# A minibinder meets a DUF2750 protein

Our target was a DUF2750 domain-containing protein from Microbacteriaceae. Its site comprised a helix near the N-terminus, the strand that follows, and nearby loops.

Target sequence: MIGEKLRYHGVALARLVAEAGQEVTIHALKDRSHCAYAVNDDVIFVKYSTSRLSPWRFAFSDDQRAELEELACEYPAVWIVLVCGPEGVLTIPWADVLTELLGENDEGAFSLQASRKRGEKFRLSGIWDAPLVISEKDFPSRLFD

We began with a 65-residue minibinder that laid two helices and a strand against this site.

Starting sequence: RVEIELTEETEEEVIEAYRELQGDVEDENTIVRVLAVYRFLMALAAGVPVTITFRSETGEAEIEF

Modelled complex:
Amino acid sequence: MIGEKLRYHGVALARLVAEAGQEVTIHALKDRSHCAYAVNDDVIFVKYSTSRLSPWRFAFSDDQRAELEELACEYPAVWIVLVCGPEGVLTIPWADVLTELLGENDEGAFSLQASRKRGEKFRLSGIWDAPLVISEKDFPSRLFD
Amino acid sequence: RVEIELTEETEEEVIEAYRELQGDVEDENTIVRVLAVYRFLMALAAGVPVTITFRSETGEAEIEF
């Protein structure tokens, strides 16, 4: 039986390879949380929520925050990938999370929340009550722009 | 040596899980890619460091150790 984490990661990776429209090389990185994959020259950091309905919450530990910061120094781009149960997959650059969803002096563990009302785009929020609107069509196409 | 093979029952479970999470699968190329991704993940869970490459023109996946 395939475990829960692998099922959700597999959904994201399968969509990525199915919709990339170009050659894609993937390998898992040796990160402590086992969330990071090299995709060509860049990195995706995959989190998932099993909730069937909005909202979807994603907790990032102190170690995961540190890993994201280390990856951002090593690779040209690091993308956060959020599997929102059965409803969609979101992506946003880690740099945009830092500038738009977290505070300038915010450090350590944090959470992101995705929500969607019927007929609307996803909204992604961090510690502020000023969410970003995210098109689910960004994943995977933005990774290959 | 760890066996890295999907059984027929496991393959059906993987496809059903994909359908539950992302909707129906419309073509065989997508099914093949889903299964290849899960083979890759099973190899990783077994401690085998692998790289997988998908080629857009052929739909082929190549796994390298």

All structures and outcomes here were computed, not measured. Residues belong to the binder unless marked as the target's.

## Mutant 1

We changed Y to F at position 38 and P to D at 49. Predicted verdict: a gain, and both were kept. In the second helix, Y38 had hydrogen-bonded to the target's R7 backbone. F38 gave that up but added target L6 to its packing against I2, R7 and G10, suggesting that a nonpolar ring suited this patch. Loop position 49 made no lasting contact.

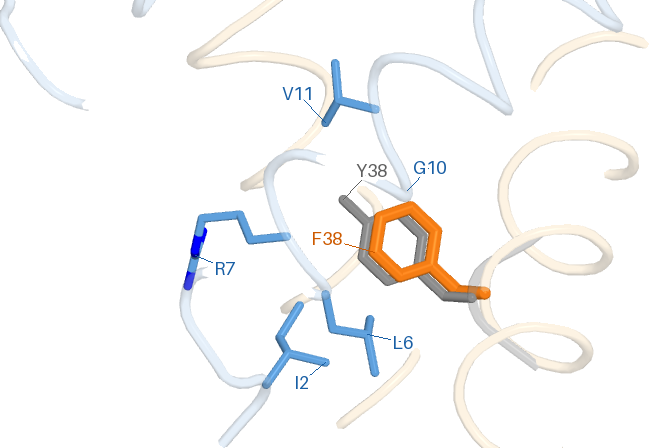
Y to F at 38 beside target I2, L6, R7, G10 and V11, with the old side chain gray, the new orange and the target blue, as in all close-ups. Here and below, any dashes link polar atoms that lie close in one sampled model; the description keeps to bonds found in a majority of the models.

## Mutant 2

With V to F at position 37 and T to V at 51, predicted binding went down sharply. F37 lost touch with target V17, and E13 lost its hold on the target's N-terminus. Perhaps the ring was too bulky between the helices. Strand position 51 still touched target H27.

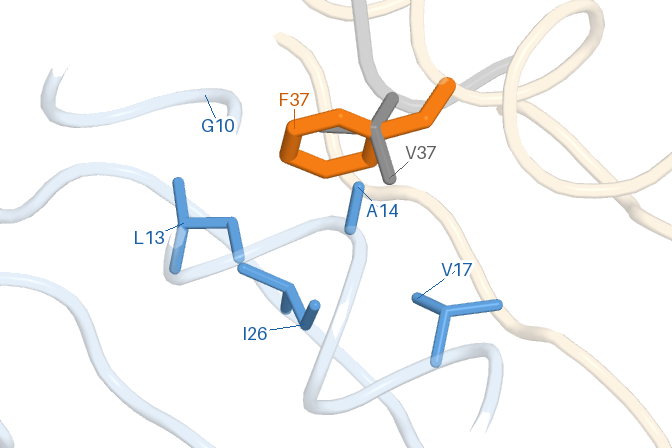
V to F at 37, with target G10, L13, A14, V17 and I26.

## Mutant 3

Substituting R to E at position 19 and V to A at 37 was expected to compromise binding. Alanine kept target L13 and A14 but no longer reached G10 or V17. Position 19 had no stable contact, though its charge reversal could also have mattered.

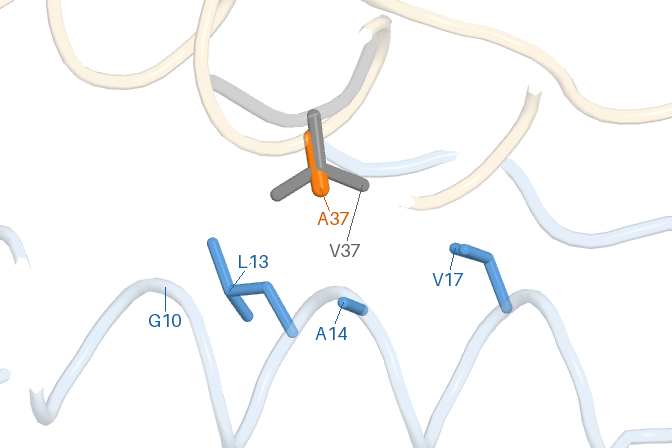
V to A at 37, with target G10, L13, A14 and V17.

## Mutant 4

Next came Q to W at position 22, F to H at 38 and F to I at 40. Predicted verdict: a large loss. Q22 had hydrogen-bonded to target R15, F38 had lain against the target helix, and F40 against its strand. The mutant could not be placed reliably, leaving no new contacts to interpret.

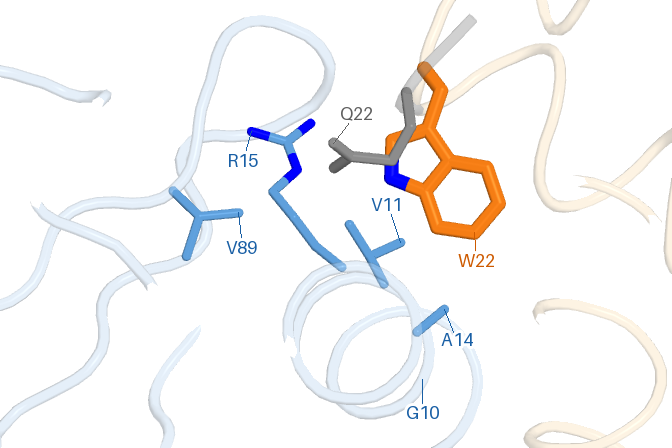
Q to W at 22, with target G10, V11, A14, R15 and V89.

## Mutant 5

For Y to H at position 18, L to V at 21 and F to Y at 54, predicted binding fell steeply. In the first helix, H18 lost target A14 and V21 lost target P86, so the smaller side chains may have covered too little. Y54 preserved the phenylalanine's contacts.

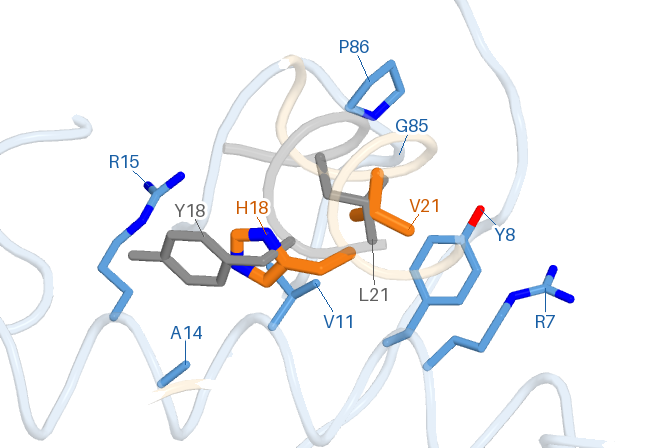
L to V at 21 and Y to H at 18, with target R7, Y8, V11, A14, R15, G85 and P86.

## Mutant 6

Changing Y to F at position 18, F to L at 54 and S to N at 56 was predicted to compromise binding badly. Yet F18 added target R15, N56 added target G21, and L54 kept its backbone bond to target V24. The contacts did not explain the loss.

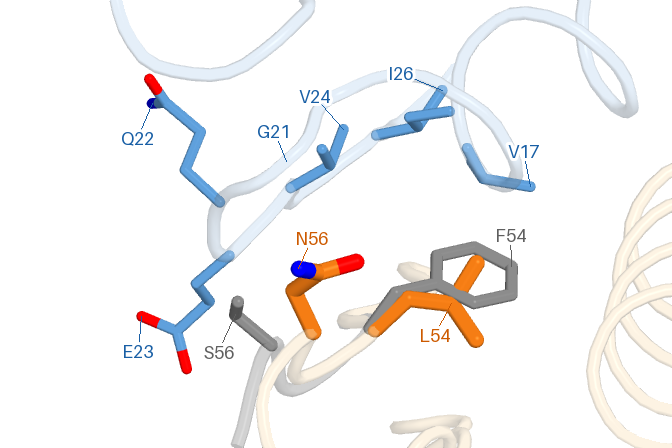
F to L at 54 and S to N at 56, with target V17, G21, Q22, E23, V24 and I26.

## Mutant 7

We tried Q to K at position 22 and M to K at 42. Predicted verdict: neutral, so neither was adopted. K22 traded target V11 and R15 for a hydrogen bond to the target's E87 backbone, but approached the like-charged target R116, possibly cancelling any benefit. Position 42 only grazed target L6 either way.

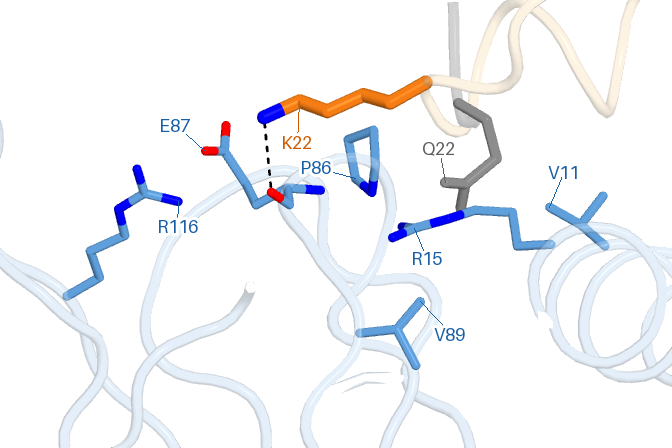
Q to K at 22, with target V11, R15, P86, E87, V89 and R116.

## Mutant 8

With L to N at position 21, M to K at 42 and A to M at 45, predicted binding went up, and all three joined the best design so far. N21 kept target V11 but let go of Y8 and P86, while K42 remained peripheral. M45 reached target K5 and L6, which alanine had not. That longer nonpolar side chain plausibly helped, though it was never tested alone.

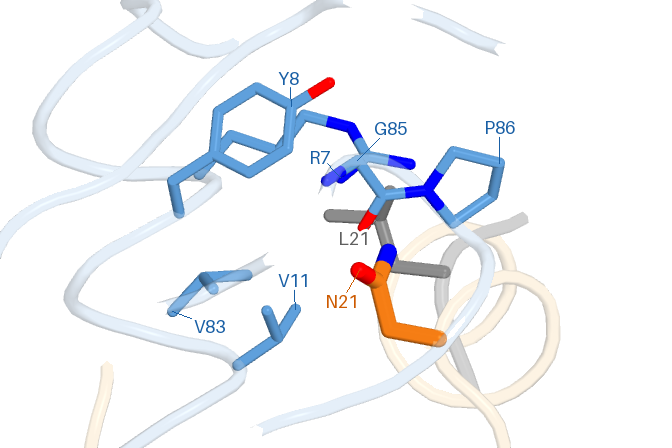
L to N at 21, with target R7, Y8, V11, V83, G85 and P86.

## Mutant 9

Substituting G to D at position 23, R to K at 33 and V to Y at 50 was expected to weaken binding greatly. K33 settled against target V17, but D23 and Y50 lost faint contacts with target R15 and H27. The backbone bond to target I26 shifted from I52 to F54, hinting at disturbed strand pairing.

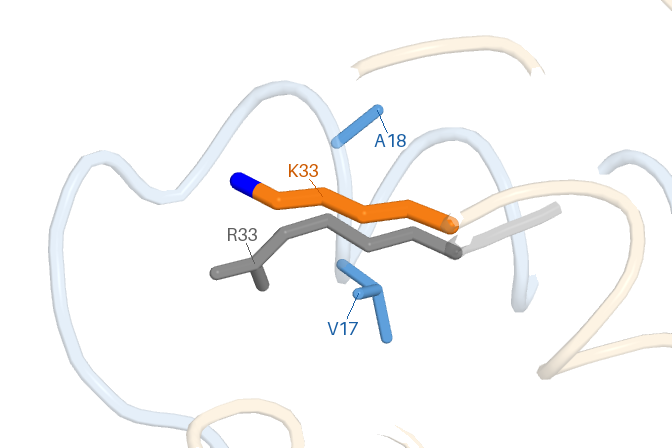
R to K at 33, with target V17 and A18.

## Mutant 10

We combined G to D at position 23, L to F at 44 and F to W at 54. Predicted verdict: a heavy loss. F44 added target H34 and W54 kept the old contacts, but F38 lost target V11 and F40 lost target H27. D23 again lacked a steady partner. Glycine's flexibility may have mattered in that loop, although the larger rings were also suspects.

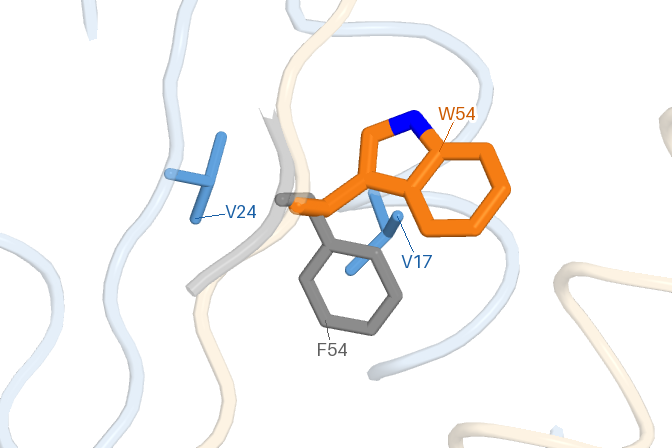
F to W at 54, with target V17 and V24.

## Mutant 11

For T to E at position 10, L to V at 44 and S to P at 56, predicted binding rose, and we carried all three forward. E10 rested more fully on target I2, and V44 still covered target A28. P56 extended serine's contact with target Q22 to G21 and E23, perhaps by stiffening the binder's loop. Elsewhere, E20 formed a salt bridge with target R52, and N21 hydrogen-bonded to target R15 and the G85 backbone.

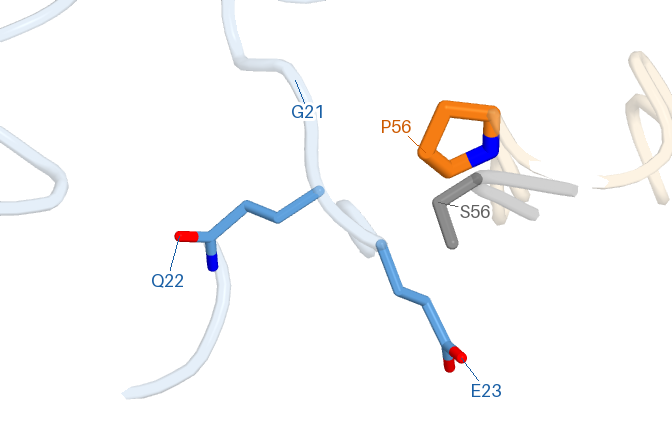
S to P at 56, with target G21, Q22 and E23.

## Mutant 12

Changing N to L at position 21, F to M at 38 and L to E at 41 was predicted to impair binding severely. L21 could not make asparagine's hydrogen bonds, and M38 lost target L6. E41 hydrogen-bonded to target Y37 but lost L13; placing a charge among these largely nonpolar neighbors was probably costly.

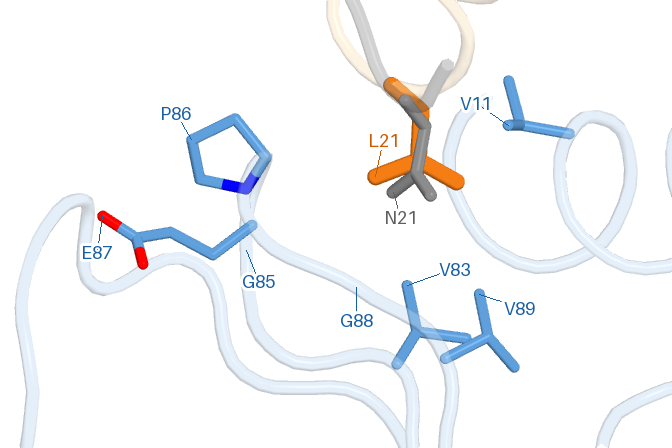
N to L at 21, with target V11, V83, G85, P86, E87, G88 and V89.

## Mutant 13

Here we had E to K at position 10, N to H at 21 and P to M at 56. Predicted verdict: a large loss. K10 only brushed target M1 and I2, perhaps repelled by the positive N-terminus. H21 kept the bond to target G85 but lost that to R15, and M56 lost target E23. Any of these could have contributed.

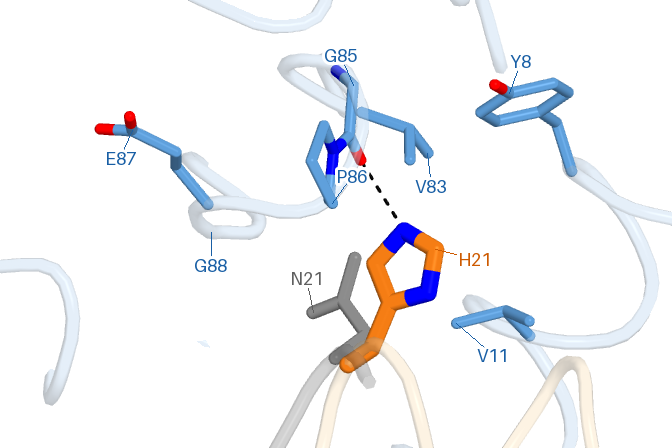
N to H at 21, with target Y8, V11, V83, G85, P86, E87 and G88.

## Mutant 14

With V to A at position 37 and E to I at 60, predicted binding improved, and both were kept. A37 gave up target L13, which F40 picked up, while F38 reached target A14. Position 60, on the second strand, had no persistent contact. The same alanine had accompanied a loss in mutant 3, so the changed background or the partner substitutions probably made the difference.

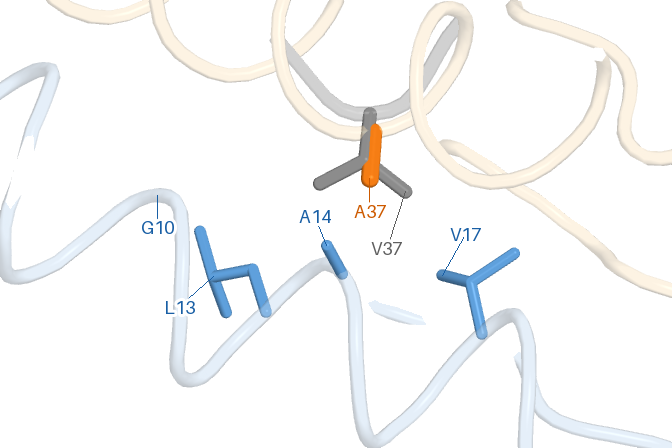
V to A at 37, with target G10, L13, A14 and V17.

## Mutant 15

Substituting E to D at position 20 and R to H at 33 was expected to weaken binding. E20 had formed salt bridges with target R7 and R52. Aspartate, one carbon shorter, made neither, suggesting that reach mattered as well as charge. Position 33 stayed marginal, near target V17.

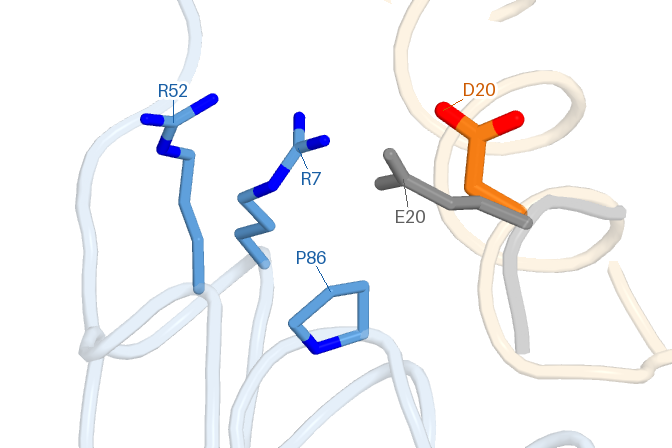
E to D at 20, with target R7, R52 and P86.

## Mutant 16

We changed V to A at position 14 and L to A at 41. Predicted verdict: neutral, and neither was adopted. A14 loosened its contact with target I2, and A41 surrendered most of leucine's packing on target K5, L6, H9, L13 and Y37. New contacts, including F38 with target I2 and A37 with target L13, may have compensated.

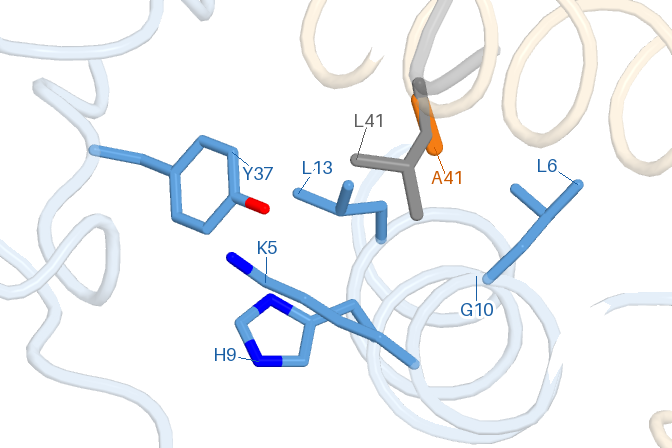
L to A at 41, with target K5, L6, H9, G10, L13 and Y37.

## What the target wanted

The best design overall was mutant 14, with a confidently modelled interface and predicted binding far better than at the start.

Final sequence: RVEIELTEEEEEEVIEAYRENQGDVEDENTIVRVLAAFRFLKAVMAGVDVTITFRPETGIAEIEF

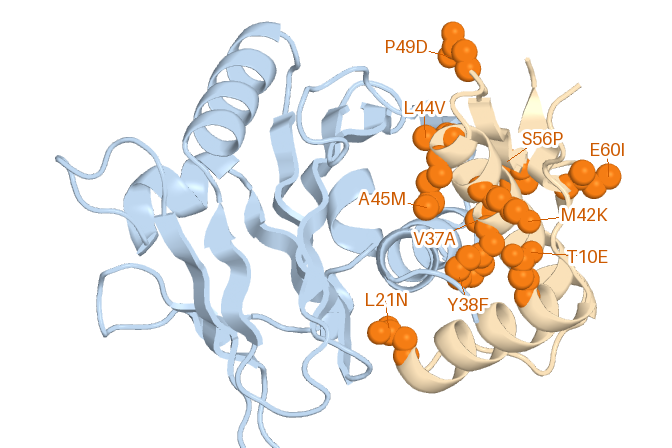
The final complex, with the target pale blue, the binder pale orange and side chains differing from the start as orange spheres.

Substitutions always came in groups, so individual preferences remained inferences. The predictions favored a nonpolar second helix against the target's helix and strand: a small residue at 37, phenylalanine at 38 and 40, valine at 44 and methionine at 45. Leucine at 41 packed widely, though alanine appeared tolerable.

On the first helix, they favored glutamate at 10 near the target's N-terminus, glutamate at 20 reaching target R7 and R52, and asparagine at 21 hydrogen-bonding to target R15. Along the strand, they favored I52 and F54 pairing with the backbone of target I26 and V24, followed by proline at 56.

The changes to avoid, judging by the predicted losses they accompanied, were a bulky ring at 37, a negative charge at 41, a shorter acid at 20, aspartate for glycine at 23, and replacing the phenylalanines at 38 or 54.